# Side-chain replacements in a nanobody against a methyltransferase DNA-binding domain

A tryptophan, followed directly by a glutamate and an aspartate, marked the site on this target, in a long loop region running to the end of the chain. The target was a methylated-DNA-[protein]-cysteine S-methyltransferase DNA binding domain-containing protein from Actinomycetes, possibly just one domain of it, and the binder was a nanobody of 121 residues.

Target sequence: MDEELHEMIREVVRSIPRGRVATYGDVADLSRAPSPRLVGHVLNQDGHDLPWHRVLRANGTCAPHIADTQHQLLREEGVAVADGKIDLRTYRWEDAVTEKAEEPPGLW

Starting nanobody: QGQLVESGGGLVQPGGSLRLSCADAGDTSRSLIVAWYRQAPGKERELVARIVATNITDYADFVKGRFTISRDNAKSTLYLQMNSLKPEDTAMYYCARSVTLLGGGGRLYYWGQGTRVTVSA

Structure prediction before any mutation:
């Protein structure tokens, strides 16, 4: 894996604010990583100094083996955890909007 | 959502400098990507530089240290400092910011009208 990409993934995760969450897909998109699985790999190998607890699966759940710890850390930041899920509509890092862009949508 | 308005373009000699500005009346605190793109005649629009989140900068390879993206959150203004300009930098320059569309997923971009940069002897 490209060392530059590895560091970009780390920097994106480091930037997630306290009390906000992102999905592995969000991080991959923001870092231009080719897949969410690569983000998981980077966090598993080199995420000890990062707010990895702010990174969730697409449905707002946590990986099973870290879920208890992750939920505890998120609750300490004021993020509600209900039935093992975090409400992405409320807590996602990038707020969603309903207003359409005036130019063609999507990534360039 | 506000409008993005670029300014600062013009005619400059090779080796010269320009500073582009992008005023945004919208709430840019909600945009995870703010960026400069450019489009030369007959070519596709291409990324020049972007800020991801608060302070992560990402530059196209052709920039090679010549351009610097920055922003002033108090003024809701995005900047592109362009130094050592080359004729190949001649293009319309656009600022952009990202939004997430509810229900559809994915990221969309809101664009300005552009400011023209011409680099010629």
């Amino acid at each position: 894996m490209d060392e530059e990409l590895h560091e970009m993934i780390r920097e994106v995760v480091r930037s997630i604010p306290r009390g906000r969450v992102a999905t592995y897909g969000d991080v991959a998109d923001l870092s231009r990583a080719p897949s969410p699985r690569l983000v998981g790999h980077v966090l598993n190998q080199d995420g000890h100094d990062l707010p990895w607890h702010r990174v969730l699966r697409a449905n707002g759940t946590c990986a099973p083996h870290i879920a208890d710890t992750q939920h505890q850390l998120l609750r300490e930041e004021g993020v509600a955890v209900a039935d093992g899920k975090i409400d992405l509509r409320t807590y996602r890092w990038e707020d969603a909007v309903t207003e359409k862009a005036e130019e063609p949508p999507g990534l360039w | 959502q506000g409008q993005l308005v670029e300014s600062g373009g013009g005619l400059v000699q090779p080796g010269g400098s320009l500073r582009l500005s992008c005023a945004d009346a919208g709430d840019t605190s909600r945009s995870l990507i703010v960026a400069w793109y450019r489009q030369a005649p007959g070519k596709e629009r291409e990324l020049v530089a972007r800020i991801v989140a608060t302070n992560i900068t990402d530059y196209a390879d052709f920039v090679k240290g010549r351009f610097t993206i920055s922003r002033d959150n108090a003024k809701s203004t995005l900047y592109l400092q362009m130094n050592s300009l080359k004729p190949e930098d001649t293009a319309m320059y656009y600022c952009a910011r990202s939004v997430t569309l509810l229900g559809g997923g994915g990221r969309l971009y809101y664009w300005g009208q552009g400011t023209r940069v011409t680099v010629s002897a």

Every structure and binding outcome here was predicted by computer, and none was measured. Each variant was made from the best design so far, called the incumbent, and compared with it.

## 1. L101V

Leu101, in the binder's CDR3 loop, only grazed target Val97, and it was shortened to valine. Predicted binding was essentially unchanged, so the starting design remained the incumbent.

Valine made the same marginal contact, while binder Trp111 gained packing against target Pro104. A side chain so lightly engaged probably had little to lose by shrinking.

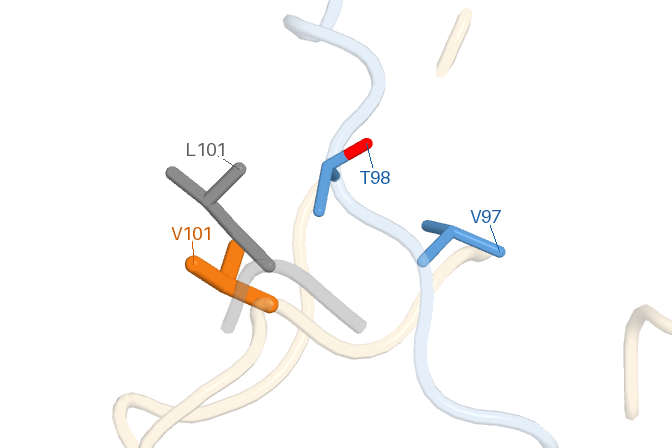
L101V is shown near target Val97 and Thr98, with the old side chain in gray, the new one in orange and target residues in blue. Throughout, dashed lines are the polar contacts of just the one model drawn; the text follows the consensus of the predictions, so the two can differ.

## 2. V52F/L101Q

This variant enlarged CDR2 Val52, which rested against target Leu30, and put glutamine in place of the lightly engaged Leu101. It was far less likely to bind, by the model.

No reliable bound arrangement emerged. Phenylalanine may have been too bulky to fit against the target's helices, although the glutamine could also have contributed.

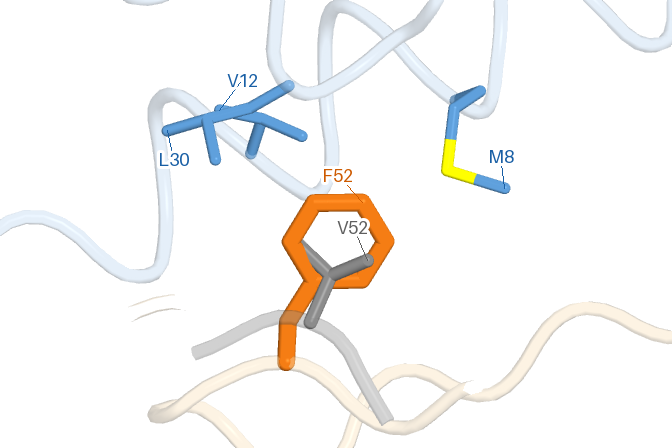
V52F is overlaid on the earlier pose, beside target Met8, Val12 and Leu30.

## 3. T100D

Aspartate replaced CDR3 Thr100, which hydrogen-bonded to target Glu94, lay against Glu94 and Ala96, and paired its backbone with that of Val97. The result was a predicted loss.

The nanobody could not be placed with confidence. A plausible cause was the exchange of a hydroxyl, which can donate a hydrogen bond to glutamate, for a carboxylate that would repel it.

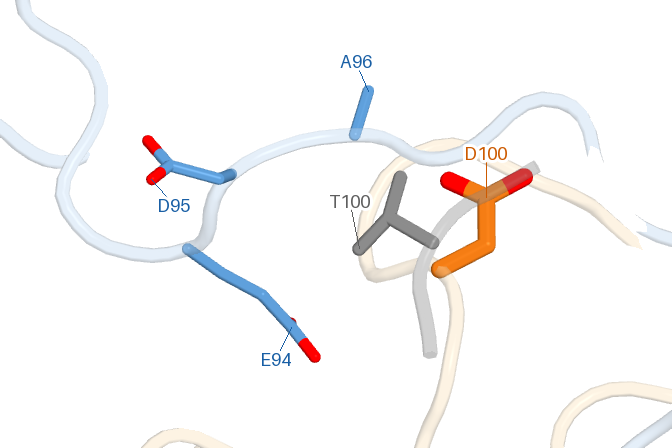
T100D is superimposed on the earlier pose, with target Glu94, Asp95 and Ala96.

## 4. L32E

In CDR1, Leu32 nestled against target Leu30, Trp93 and Glu94. With glutamate there, the nanobody was predicted to bind much more weakly.

Its position on the target became uncertain. Burying a charge beside leucine and tryptophan means stripping away its water, and that cost probably made a long, charged side chain unsuitable.

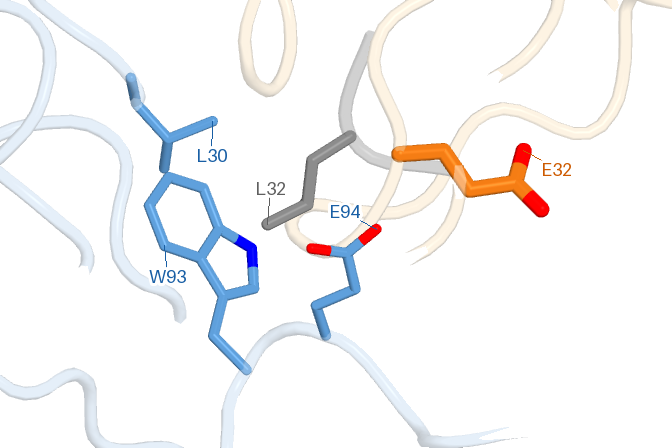
L32E is laid onto the earlier pose among target Leu30, Trp93 and Glu94.

## 5. N55P

Asn55 of CDR2, which had no lasting contact with the target, became proline. This produced a large predicted loss.

No dependable complex was modelled, and the old contacts offered no explanation. Proline restricts the backbone and lacks an amide hydrogen, so it may have distorted the loop carrying the binder's Val52, Ala53 and Ile56, all of which touched the target.

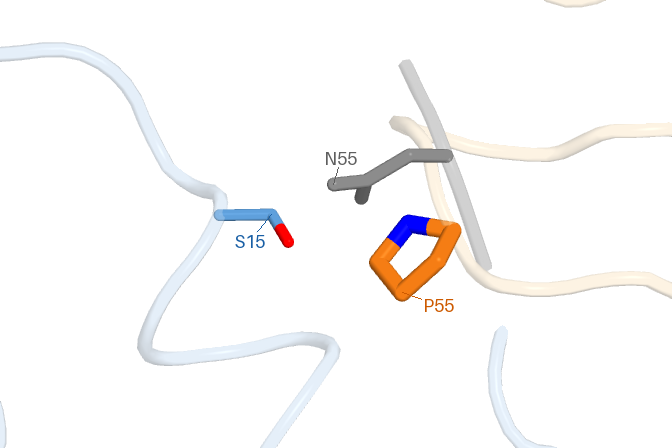
N55P is shown with target Ser15.

## 6. L32K/V99R

Lysine replaced binder Leu32, next to target Leu30, Trp93 and Glu94, and arginine replaced binder Val99, which leaned on target Val97. The variant was a much poorer predicted binder.

It had no well-defined placement. Although this part of the target was acidic, both replacements put long, charged side chains where hydrocarbon had been packed. Nearby opposite charges apparently did not compensate, but the effects of the two replacements could not be separated.

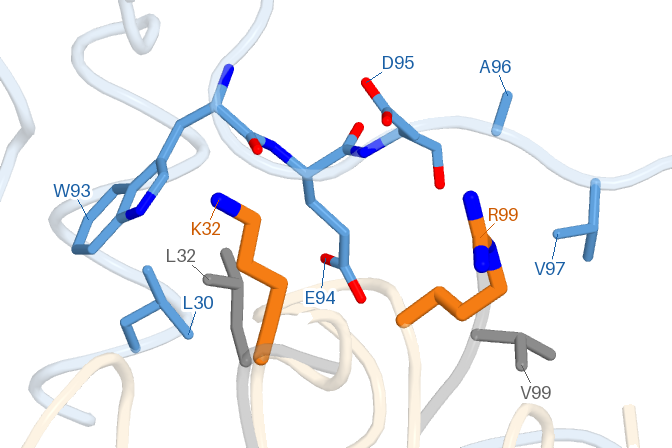
L32K/V99R is overlaid on the earlier pose, with target Leu30 and Trp93 through Val97.

## 7. L108S

CDR3 Leu108, which brushed target Pro105 and Gly106, was changed to serine. By the model, this variant was less likely to bind.

The bound arrangement was left unresolved, which such faint contacts did not readily explain. Leucine may have helped CDR3 hold its shape in a way that a small polar residue could not.

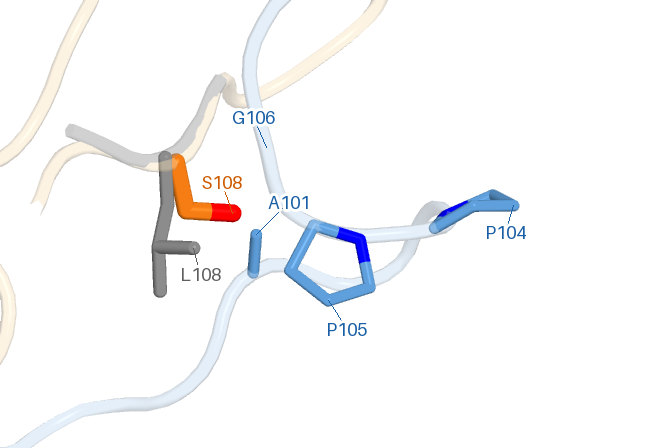
L108S is set on the earlier pose near target Ala101, Pro104, Pro105 and Gly106.

## 8. L32A

Binder Leu32 was trimmed to alanine where it met target Leu30, Trp93 and Glu94. The variant was predicted to bind more tightly and became the incumbent.

Alanine kept those neighbors and added a hydrogen bond from its backbone to target Glu94. The nanobody shifted, so that its Thr28 engaged target Trp93 and its Arg30 paired backbones with target Asp95. In exchange, framework Tyr37 and Arg45 left target Trp108, and binder Arg50 lost its bond to the backbone of target Leu30. The smaller side chain probably let CDR1 settle closer.

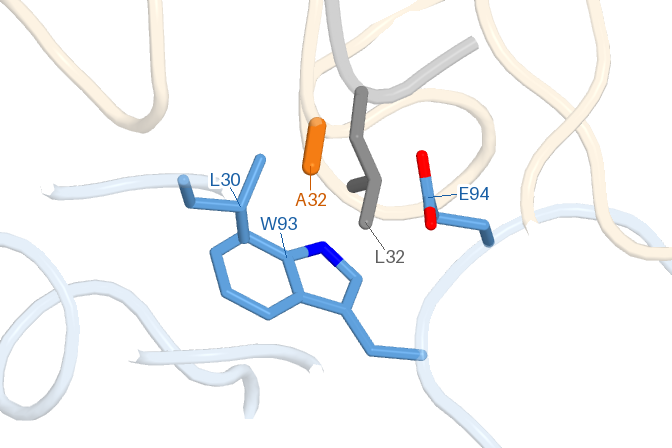
L32A is shown against target Leu30, Trp93 and Glu94.

## 9. T28I

In the incumbent, CDR1 Thr28 touched target Trp93 and hydrogen-bonded to it through the backbone. Replacing it with isoleucine brought a predicted gain, and T28I was carried forward with L32A.

Ile28 itself made no persistent contact. Binder Ser29 took over the bond to target Trp93, and binder Arg30 came against target Arg20 despite their like charges. The binder's Ala32 lost its bond to target Glu94, and its Leu102 lost some packing. The benefit may have come from a rearrangement of CDR1, though the contacts gave no clear reason.

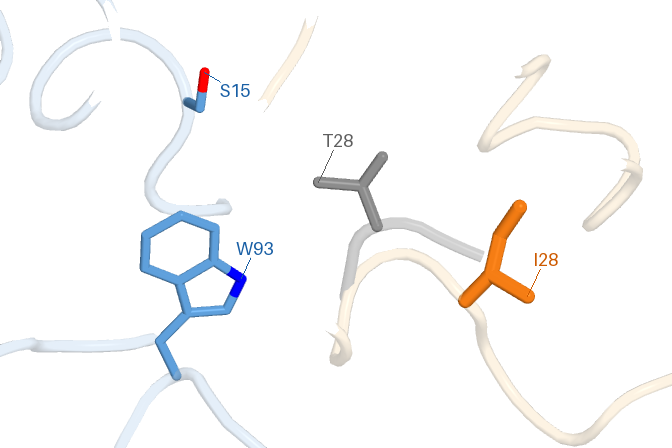
T28I is shown with target Ser15 and Trp93.

## 10. R97G/Y109R

Two CDR3 residues changed together. Arg97, salt-bridged to target Asp95, became glycine, and Tyr109, which skimmed target Ala101 and Glu102, became arginine. A large predicted loss followed.

The model found no convincing complex. Removal of the salt bridge, added flexibility at the base of the loop and loss of the aromatic ring were all possible causes.

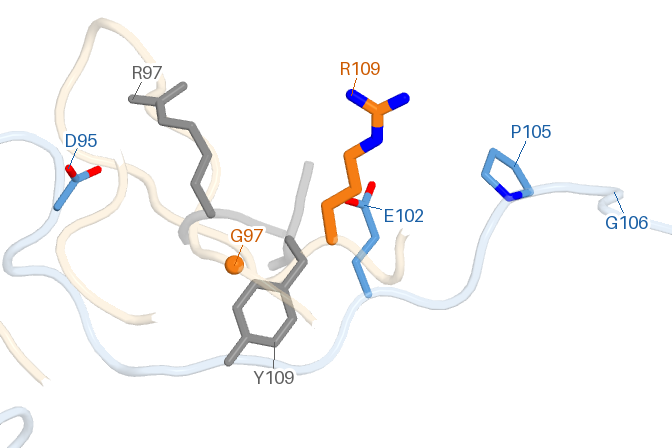
R97G/Y109R is shown with target Asp95, Glu102, Pro105 and Gly106.

## 11. R30M

Methionine replaced binder Arg30. The arginine had hydrogen-bonded to the target backbone at Arg92, Trp93 and Glu94, formed a salt bridge and a backbone bond with Asp95, and lain against Arg20, Trp93 and Asp95. The variant was predicted to bind far more weakly.

Methionine touched target Pro17, Arg20 and Asp95 and kept the backbone pairing, but the salt bridge and the other hydrogen bonds vanished. This suggested that arginine's value lay in its charged, hydrogen-donating tip, for which packing was no substitute.

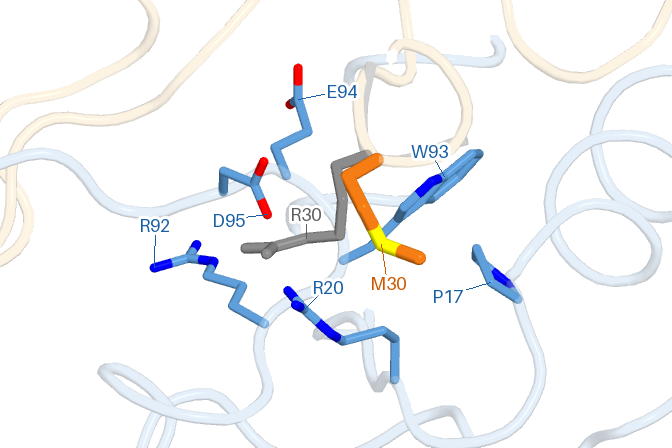
R30M is shown among target Pro17, Arg20 and Arg92 through Asp95.

## 12. A53G/S98D

CDR2 Ala53, by now resting on target Val12, became glycine, while CDR3 Ser98, in faint contact with target Glu94, became aspartate. Together they made a much poorer predicted binder.

No trustworthy placement was obtained. Glycine removed a methyl group from a nonpolar contact, and aspartate brought negative charge toward a glutamate. Either or both could have been responsible.

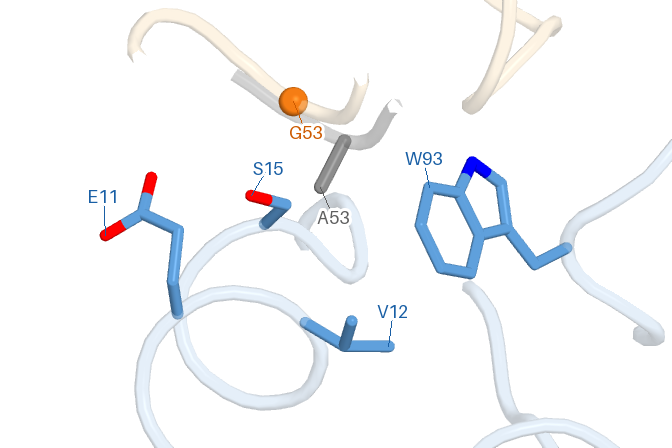
A53G is superimposed on the earlier pose, with target Glu11, Val12, Ser15 and Trp93.

## 13. R30K/I33W

Lysine replaced binder Arg30, which held the target from Arg92 to Asp95, and tryptophan replaced binder Ile33, which contacted target Leu30 and Trp108. The model rated this variant far less likely to bind.

Lysine kept only packing and a backbone bond with target Asp95, and the new tryptophan scarcely reached target Glu94. Backbone hydrogen bonds elsewhere in CDR1 were also reshuffled. Lysine's amine apparently could not reproduce the bonding of arginine's broad guanidinium group, but the lost isoleucine packing may have mattered too.

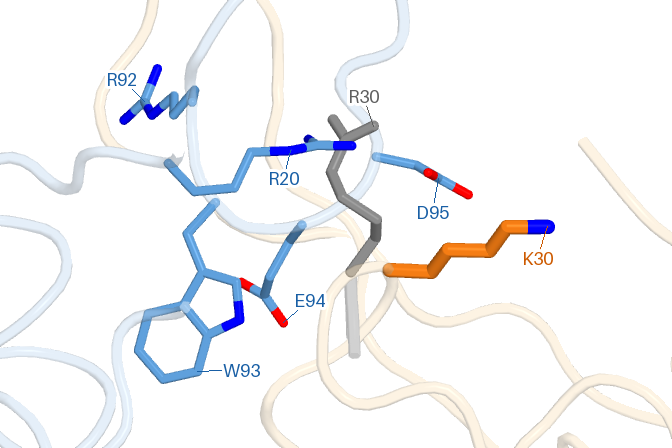
R30K is shown beside target Arg20 and Arg92 through Asp95.

## 14. A32L

Binder Ala32, seated against target Leu30, Trp93 and Glu94, was returned to leucine, this time with Ile28 present. The predicted loss was large.

Leucine touched the same residues, but the nanobody moved. Its Ser29 lost the bond to target Trp93, and its Arg30 lost contacts with target Arg20 and Arg92. New CDR2 contacts, including a salt bridge from Asp58 to target Arg32, did not make up the difference. Bulk at position 32 seemed to keep CDR1 from its more favorable seat.

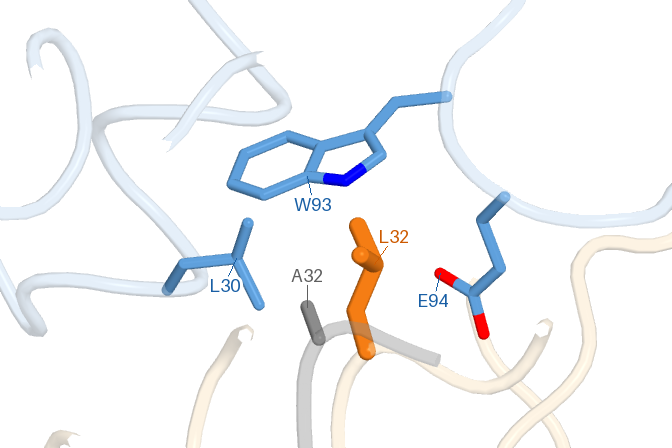
A32L is shown against target Leu30, Trp93 and Glu94.

## 15. T54N/G104S

Asparagine replaced CDR2 Thr54, which hydrogen-bonded to target Ser15 through both backbone and side chain. Serine replaced CDR3 Gly104, which had no consistent partner on the target. The variant was a better predicted binder and took over as the incumbent.

Asn54 preserved the hydrogen bonds and added packing against target Ser15, whereas binder Ser104 still had no regular contact. A snugger fit at the helix was one possible reason, but an effect of serine on the shape of CDR3 could not be excluded.

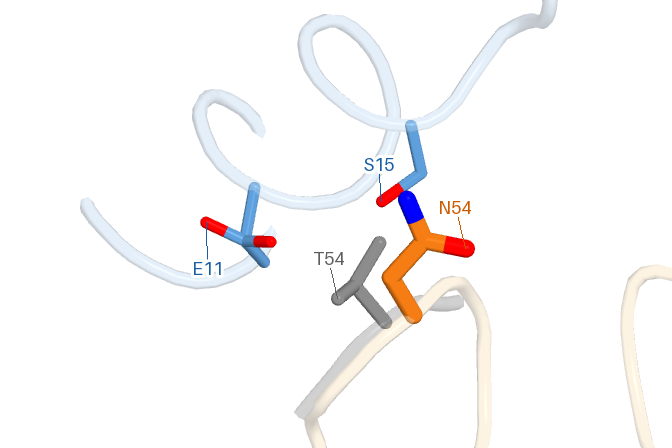
T54N is shown near target Glu11 and Ser15.

## 16. Y109V

In this incumbent, CDR3 Tyr109 lay against target Pro104 and shared a backbone hydrogen bond with target Glu102. With valine in its place, the nanobody was predicted to bind much more weakly.

The complex was no longer modelled with confidence. Aromatic rings pack well against proline, and a short, branched side chain probably could not offer the target's tail the same surface.

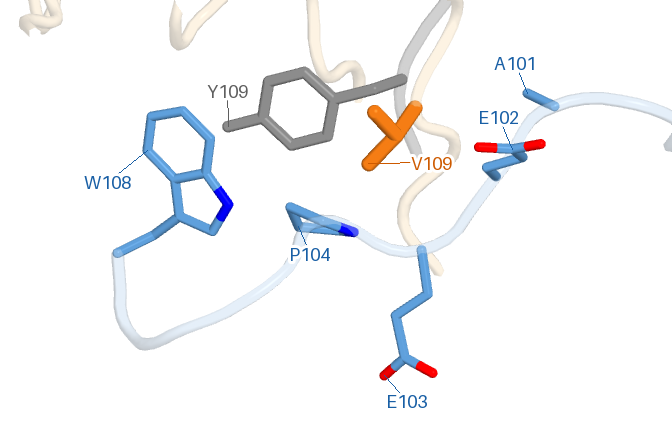
Y109V is laid onto the earlier pose, with target Ala101 through Pro104 and Trp108.

## 17. Y110I

The binder's next residue, Tyr110, contacted target Val97 and Ala101 and was replaced with isoleucine. Predicted binding stayed about level, and the incumbent was retained.

Isoleucine made no sustained contact with the target, so this tyrosine's packing appeared dispensable. A contact seen in a model need not contribute much to the outcome.

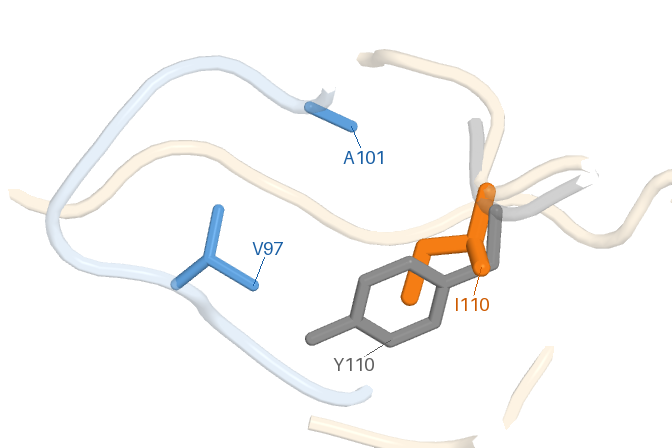
Y110I is shown with target Val97 and Ala101.

## The resulting design

The best design was variant 15, which carried T28I/L32A/T54N/G104S. It was a far better predicted binder than the start, and its interface was modelled with confidence.

Final nanobody: QGQLVESGGGLVQPGGSLRLSCADAGDISRSAIVAWYRQAPGKERELVARIVANNITDYADFVKGRFTISRDNAKSTLYLQMNSLKPEDTAMYYCARSVTLLGSGGRLYYWGQGTRVTVSA

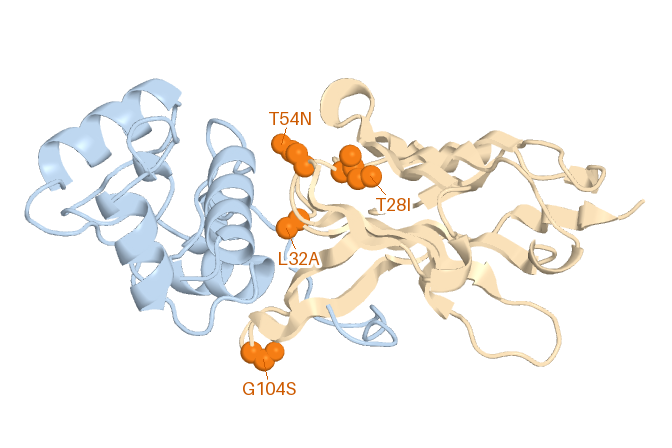
The whole final complex is shown with the target in pale blue, the binder in pale orange and the side chains that differ from the start as orange spheres.

## What this target wanted from a binder

The predictions favored a close fit of CDR1 against the target loop around Trp93. That meant arginine at binder position 30, to bond with the target backbone and Asp95, and a small, uncharged alanine at 32. Isoleucine was preferred to threonine at 28, apparently for an indirect reason.

In CDR3, they favored threonine at 100, alongside the target stretch from Glu94 to Val97, and tyrosine at 109, against target Pro104. The best design also met the target's acidic residues with its Arg97 and Arg107. Its CDR2 presented the compact, nonpolar Val52 and Ala53 to the target's helices, with Asn54 hydrogen-bonding to target Ser15, although none of these residues was changed alone.

The predictions disfavored bulk or charge at binder position 32, aspartate at 100, and removal of the arginine at 30 or the ring at 109. They also disfavored proline at 55 and serine at 108, where direct contact had been slight or absent. Valine at 101 and isoleucine at 110 were tolerated but brought no predicted gain.